The target is a YARHG domain-containing protein from Methylobacterium, possibly a single domain of it.

Target sequence: MAAAASIVLAGTLPALAQSCDELWYQRNLIYKEAGYCFKTANAIRSFGNAGCRFDNQADVPLSARDRAEVDSIRSMERSMRCAP

Starting nanobody (VHH) binder, numbered sequentially along the chain: QVQLVESGGGLVQAGDSLRVSCAGSGFTSPIKKMGWFRQAPGKEREFVASILGRGFIKYADSVRGRFTISRDNAESMMYLQMNSLKPEDTAVYYCAAAERFRVSSNPQEAFEYWGQGTQVTVSS

This is the structural model for those sequences.
């Protein structure tokens, strides 16, 4: 019998690192605010395309700060093996 | 300068509901994340709830199903509706916000700005 159900460090589980869904949302919120026109149903449902300006993600004018944030989020997504 | 001001705290009885509010001002860019934390006497500050952008919401397990976070996207206002309150919910409740996303394993580190807190006391 594994009695490991009691191994809960104070504050660690309720304060878990971001999930794959949260990282996906954060990254795409940056693209939404920069004017990207989403293609997938999930992104359109989450953010909508009202007022979007750029059909190609490569054309979206991200500031240096935005690019750094996206890169950091993408790095964490890879580290957690989130779905592409 | 950014300011966050909580209001709506008070003394209630177990089983009651209470709604606390957070008013933000002084932001120079869109608010990307807002959240609630709480600190009971003798304990460390703990995460309660957060809301990102248009409504990506997280709750601590201890409050899921009882508390509801919401945000007015046209204004820098955030709310926490607390139902079925228990004595263990007694704490100072802090509003938090961020204009930037930061990847961190510690939820407190993801927030740049903090209010001074509002006391919630739940008597049995």
């Amino acid at each position: 019998m594994a009695a490991a159900a009691s191994i809960v460090l104070a504050g660690t589980l309720p304060a878990l690192a971001q999930s794959c869904d949260e990282l996906w949302y954060q990254r795409n919120l940056i693209y939404k605010e920069a004017g990207y026109c989403f293609k997938t149903a999930n992104a359109i449902r989450s953010f909508g395309n009202a007022g979007c300006r750029f059909d190609n993600q490569a054309d979206v004018p991200l500031s240096a700060r935005d690019r750094a944030e996206v890169d950091s989020i993408r790095s964490m997504e890879r580290s957690m093996r989130c779905a592409p | 300068q950014v300011q966050l001001v909580e209001s709506g705290g008070g003394l209630v009885q177990a089983g009651d509901s209470l709604r606390v509010s957070c008013a933000g001002s002084g932001f120079t860019s869109p608010i990307k994340k807002m959240g609630w934390f709480r600190q009971a006497p003798g304990k460390e500050r703990e995460f309660v709830a957060s809301i990102l952008g248009r409504g990506f919401i997280k709750y601590a397990d201890s409050v899921r199903g009882r508390f509801t976070i919401s945000r007015d996207n046209a204004e820098s206002m955030m709310y926490l509706q607390m139902n079925s309150l228990k004595p263990e919910d007694t704490a100072v409740y802090y509003c938090a916000a961020a204009e930037r996303f930061r990847v961190s394993s510690n939820p407190q580190e993801a927030f740049e700005y903090w209010g001074q807190g509002t006391q919630v006391t739940v008597s049995s």

All structures here are computed models, and the binding outcomes are predicted from them rather than measured.

The p.Leu52Phe mutant's predicted affinity sinks far below that of the parent sequence, meaning the best design so far. In the binder's CDR2 loop, Leu52 packs against the target's helical residues Tyr25 and Gln26. Phenylalanine keeps both contacts and also reaches Glu22, so lost contacts do not explain the result. Its broad, rigid ring may fit poorly here.

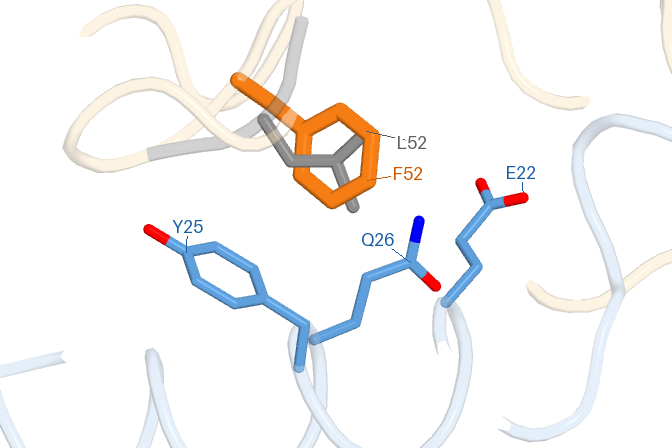
Substitution p.Leu52Phe is shown beside target Glu22, Tyr25 and Gln26, with the old side chain gray, the new one orange and target residues blue. Dashes in these pictures mark polar contacts in a single prediction; the text follows the consensus of the predictions, so the two can differ.

Carrying p.Leu52Ile, the modelled complex appears more stable than that of the parent sequence. Isoleucine adds target Glu22 to the Tyr25 and Gln26 contacts, while binder Phe101 gains a contact with target Ile73. Since phenylalanine touches the same residues from position 52, the difference probably lies in shape, with the compact, β-branched isoleucine fitting more comfortably. This mutant becomes the parent sequence.

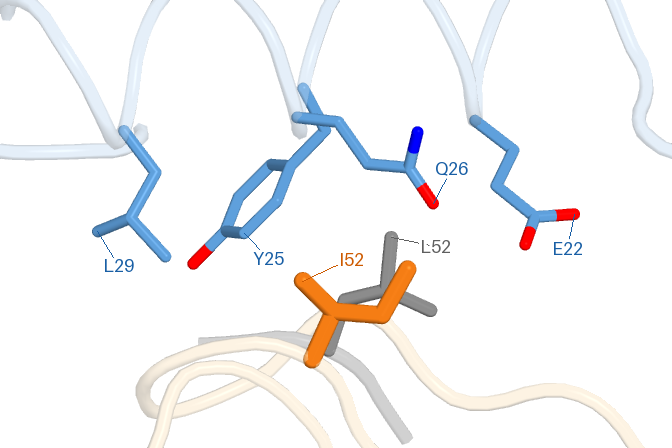
Substitution p.Leu52Ile is shown with target Glu22, Tyr25, Gln26 and Leu29.

The p.Arg54Glu mutant is predicted to engage the target about as strongly as the parent sequence does. Arg54, in CDR2, hydrogen-bonds to the backbone of target Phe47, whereas glutamate only grazes target Tyr25. Elsewhere, the binder's own Phe47 comes to rest against target Leu16. Tolerance of a charge reversal suggests that position 54 contributes little. The substitution is not retained.

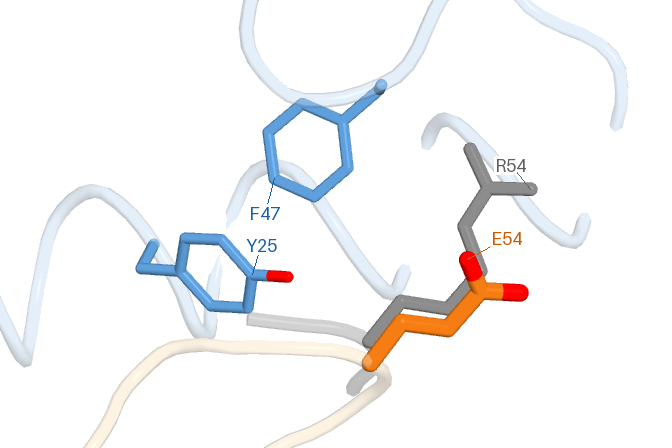
Substitution p.Arg54Glu is shown with target Tyr25 and Phe47.

With p.Phe101Tyr, predicted affinity falls far below the parent's. Phe101, in CDR3, lies against target Gln26, Leu29, Ile30 and Ile73, and its backbone hydrogen-bonds to Glu69. Tyrosine gives up Ile73 and Glu69 and forms a hydrogen bond to target Glu33. New bonds from binder Lys33 to target Gln26 and from the binder's Ser104 backbone to target Gln18 do not compensate. The added hydroxyl may be costly to accommodate on this largely nonpolar patch.

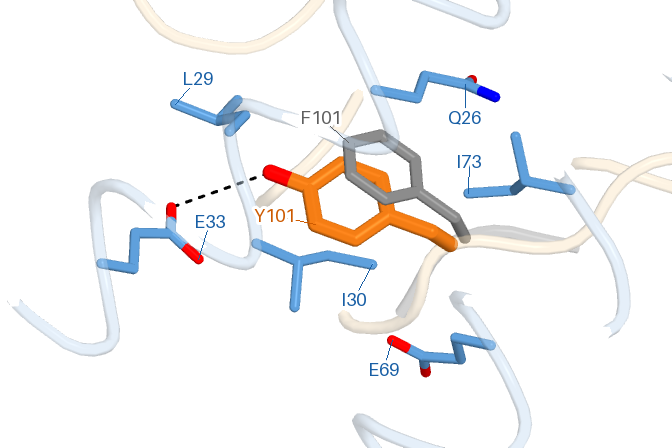
Substitution p.Phe101Tyr is shown with target Gln26, Leu29, Ile30, Glu33, Glu69 and Ile73.

The complex carrying p.Phe101Leu is computed to be more stable than the parent complex. Leucine keeps target Gln26, Leu29 and Ile30 and loses Ile73 and Glu69, so those losses alone cannot explain the tyrosine result. Binder Lys32 now packs against target Glu33, and the Ser104 backbone bonds to target Gln18. A smaller, wholly nonpolar side chain seems to suit this helical surface better than either ring. The mutant becomes the parent sequence.

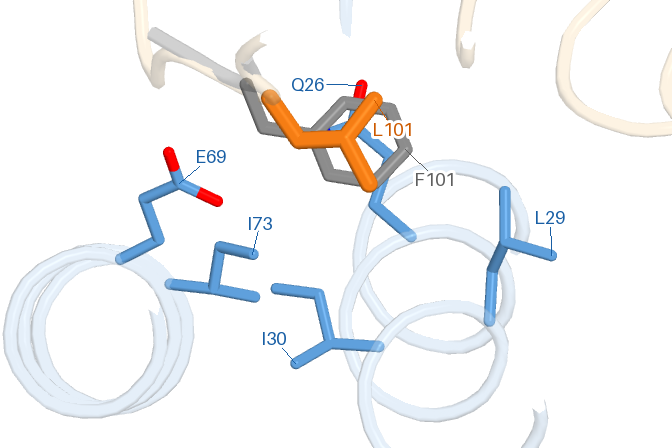
Substitution p.Phe101Leu is shown with target Gln26, Leu29, Ile30, Glu69 and Ile73.

The p.Ser29Gly mutant is expected to hold the target about as tightly as the parent does. Ser29, in CDR1, only brushes target Arg65, and glycine makes no lasting contact. Removing such a peripheral side chain apparently costs little, and the parent is unchanged.

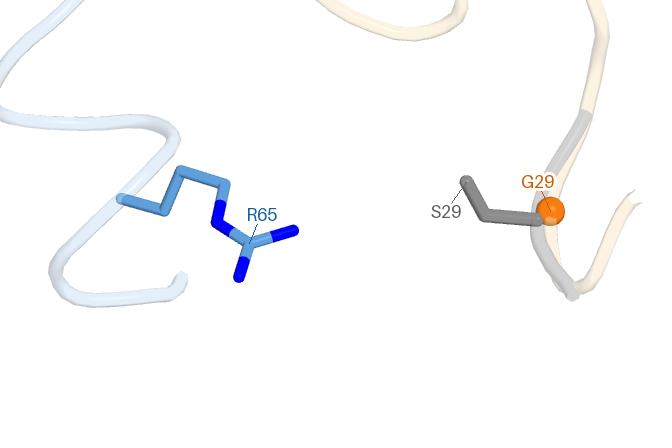
Substitution p.Ser29Gly is shown with target Arg65.

For p.Ser105Gly, predicted affinity stays level with the parent's. Ser105, in CDR3, has a marginal contact with Leu16 in a target loop. Glycine loses it, while binder Phe47 settles against that leucine. The serine seems dispensable, but its removal brings no clear gain and is not adopted.

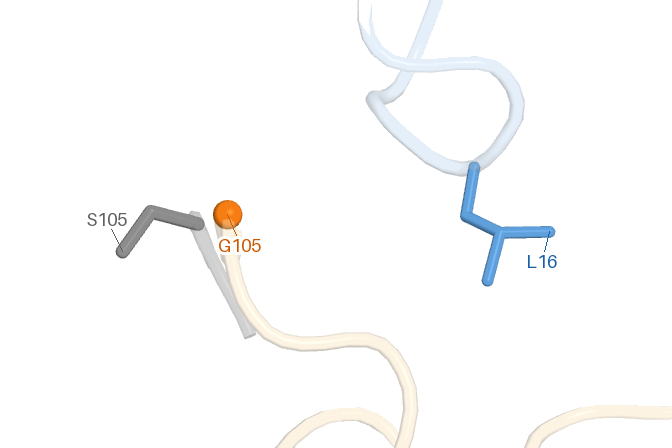
Substitution p.Ser105Gly is shown with target Leu16.

Carrying p.Gly53Tyr + p.Ser105Lys, the modelled complex appears less stable than the parent's. Gly53, in CDR2, scarcely reaches target Tyr25 and Leu29, whereas tyrosine packs against both and against target Phe47. Lys105 trades serine's slight contact with target Leu16 for packing on Leu13. Meanwhile, binder Leu101 loses target Ile30. The added bulk may disturb better packing nearby, although the effects of the two substitutions cannot be separated.

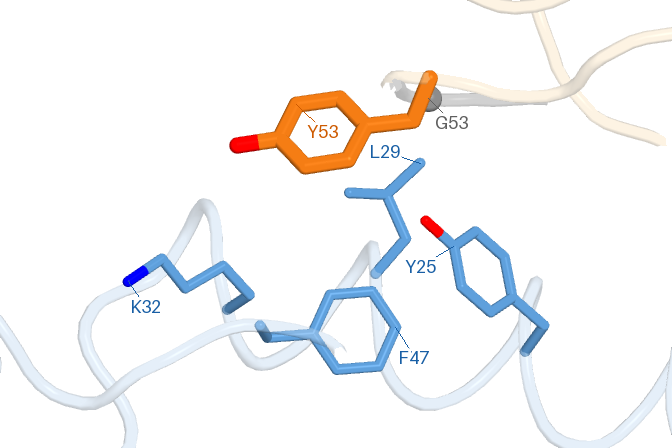
Substitution p.Gly53Tyr is shown with target Tyr25, Leu29, Lys32 and Phe47.

The p.Arg54Glu + p.Ala110Leu mutant is predicted to engage the target more strongly than the parent does. Arg54 barely reaches target Tyr25 in this parent, while Glu54 bonds to it through its backbone. In CDR3, Ala110 has no steady partner, but the longer leucine packs against target Gln18. Binder Lys33 gains a hydrogen bond to target Gln26, and the binder's Arg102 backbone gains bonds to Gln18 and Gln26, suggesting a better-seated CDR3. Both substitutions pass into the parent sequence.

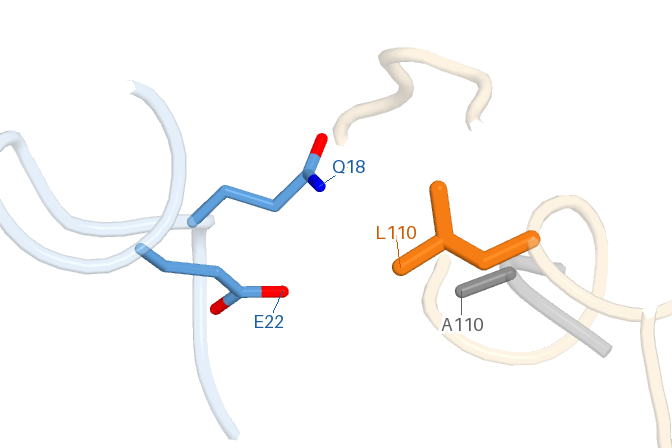
Substitution p.Ala110Leu is shown with target Gln18 and Glu22.

The predicted affinity of the reversion p.Glu54Arg remains close to the parent's. The backbone hydrogen bond to target Tyr25 gives way to a glancing contact, at no evident cost. Because this mutant retains Leu110, it points to p.Ala110Leu as the source of the preceding gain. Glu54 stays in the parent.

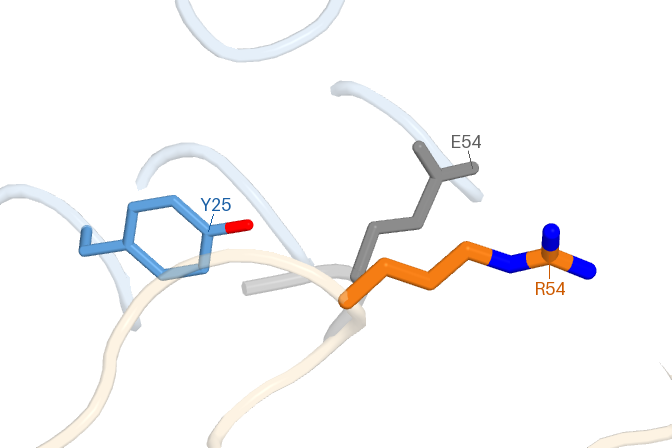
Substitution p.Glu54Arg is shown with target Tyr25.

With p.Glu54Leu, the complex appears as stable in the model as the parent's. Leucine also loses the backbone bond and only skims target Tyr25. Positive, negative and nonpolar side chains thus fare alike at position 54, which implies that the target makes little use of it. The parent stands.

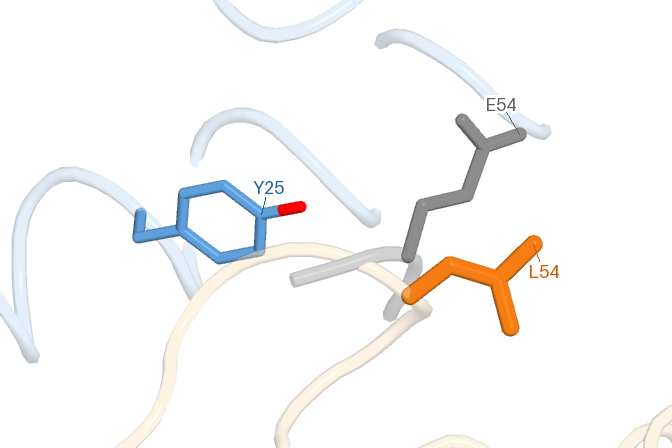
Substitution p.Glu54Leu is shown with target Tyr25.

The p.Leu110Asp mutant is expected to bind less strongly than the parent. Leucine packs against target Gln18, which the short, charged aspartate hardly touches. The bonds from binder Lys33 and the Arg102 backbone to target Gln26 disappear, as does the packing of binder Leu101 on target Leu29. Nonpolar bulk at position 110 probably helps to brace the wider interface.

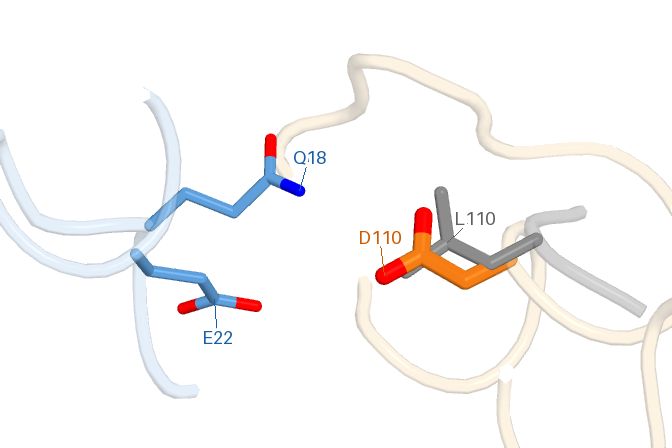
Substitution p.Leu110Asp is shown with target Gln18 and Glu22.

For p.Phe56Leu, predicted affinity drops below the parent's. Phe56, in CDR2, spans target Asp21, Glu22 and Tyr25, while leucine reaches only the latter two. The exchange that helps at position 101 is unfavorable here, plausibly because the flat ring covers more of this stretch of helix. Phe56 is kept.

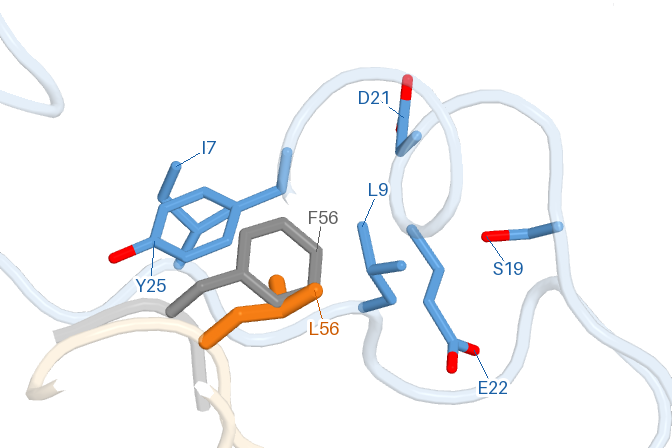
Substitution p.Phe56Leu is shown with nearby target residues, including Asp21, Glu22 and Tyr25.

Carrying p.Leu101Gln + p.Leu110Ser, the modelled complex appears far less stable than the parent's. Gln101 loses target Leu29, although it still touches Gln26 and Ile30, now packs on Glu69, and hydrogen-bonds to Gln26 and Glu69. Ser110 loses leucine's packing on target Gln18. Binder Lys33 gives up its salt bridge to target Glu22 and its bond to Gln26, and the Arg102 backbone releases Gln18. The loss cannot be apportioned, but the new polar bonds seem a poor exchange for nonpolar packing, perhaps because they merely replace bonds to water.

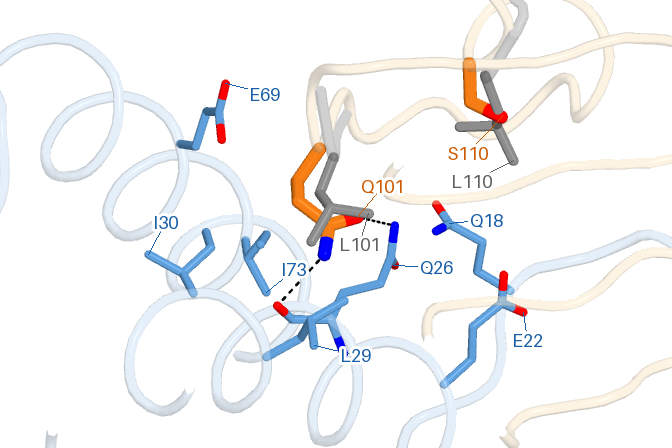
Substitutions p.Leu101Gln + p.Leu110Ser are shown with surrounding target residues, including Gln18, Gln26, Leu29, Ile30 and Glu69.

The p.Lys58Trp + p.Val103His mutant is predicted to engage the target far less strongly than the parent does. In the parent, CDR2 Lys58 forms a salt bridge with target Glu22, and CDR3 Val103 nestles against target Ser72, Ile73 and Met76. The mutant cannot be placed reliably on the target, so its contacts are unknown. Tryptophan removes a complementary charge, and histidine brings a larger, polar ring to a mostly hydrophobic site. Either or both could be responsible.

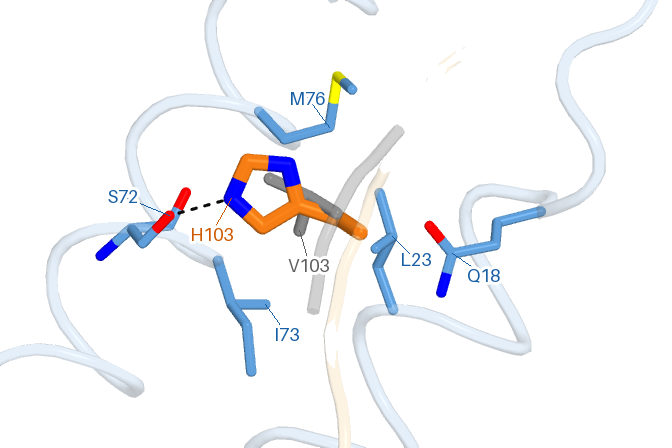
Substitution p.Val103His is shown with target Gln18, Leu23, Ser72, Ile73 and Met76.

With p.Pro107Asp + p.Leu110Phe, predicted affinity slips below the parent's. In CDR3, Pro107 lightly touches target Leu16, and aspartate lightly touches Ala17 instead. Phe110 packs against target Gln18 as leucine does. These contacts leave the decline unexplained. Losing proline's rigidity or enlarging residue 110 might matter, and neither substitution is kept.

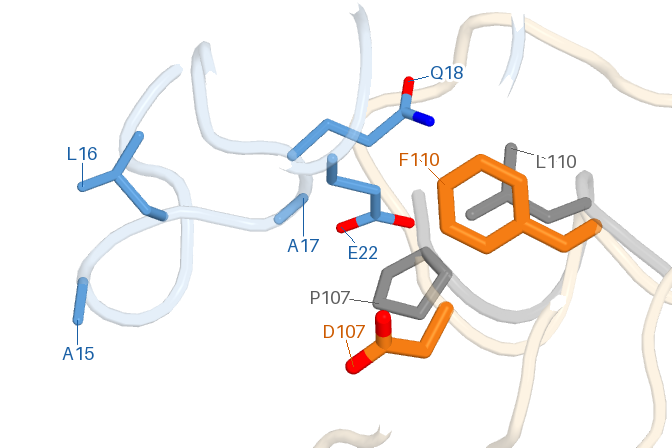
Substitutions p.Pro107Asp + p.Leu110Phe are shown with target Ala15, Leu16, Ala17, Gln18 and Glu22.

The best design overall carries p.Leu52Ile + p.Arg54Glu + p.Phe101Leu + p.Ala110Leu. Its interface is modelled with confidence, and it is predicted to bind far better than the starting nanobody.

Final sequence: QVQLVESGGGLVQAGDSLRVSCAGSGFTSPIKKMGWFRQAPGKEREFVASIIGEGFIKYADSVRGRFTISRDNAESMMYLQMNSLKPEDTAVYYCAAAERLRVSSNPQELFEYWGQGTQVTVSS

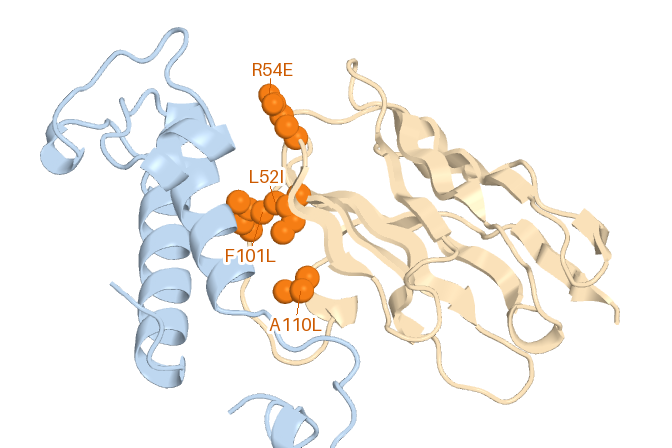
The whole final complex is shown with the target pale blue, the binder pale orange and the side chains that differ from the start as orange spheres.

Against this target, the predictions favor well-fitted nonpolar side chains on the helix running through Glu22, Tyr25, Gln26, Leu29 and Ile30. The binder does best with isoleucine at position 52, phenylalanine at 56 and leucine at 101. Leucine at 110 extends the interface to target Gln18, which the backbones of binder Arg102 and Ser104 also hold. Binder Val103 covers target Ser72, Ile73 and Met76, while Lys33 and Lys58 pair with target Glu22, and Lys32 with target Glu33. These residues are sensible to preserve, though none is tested alone. Binder positions 29, 54 and 105 tolerate the single substitutions tried.

The predictions disfavor phenylalanine at binder position 52, tyrosine at 101, leucine at 56 and aspartate at 110. Less directly, the double mutants caution against bulk at 53 and against polar replacements for Leu101, Val103 and Leu110. Extra contacts or hydrogen bonds do not ensure a gain, and what the models appear to reward is a side chain whose shape suits its site and leaves the neighboring interactions intact.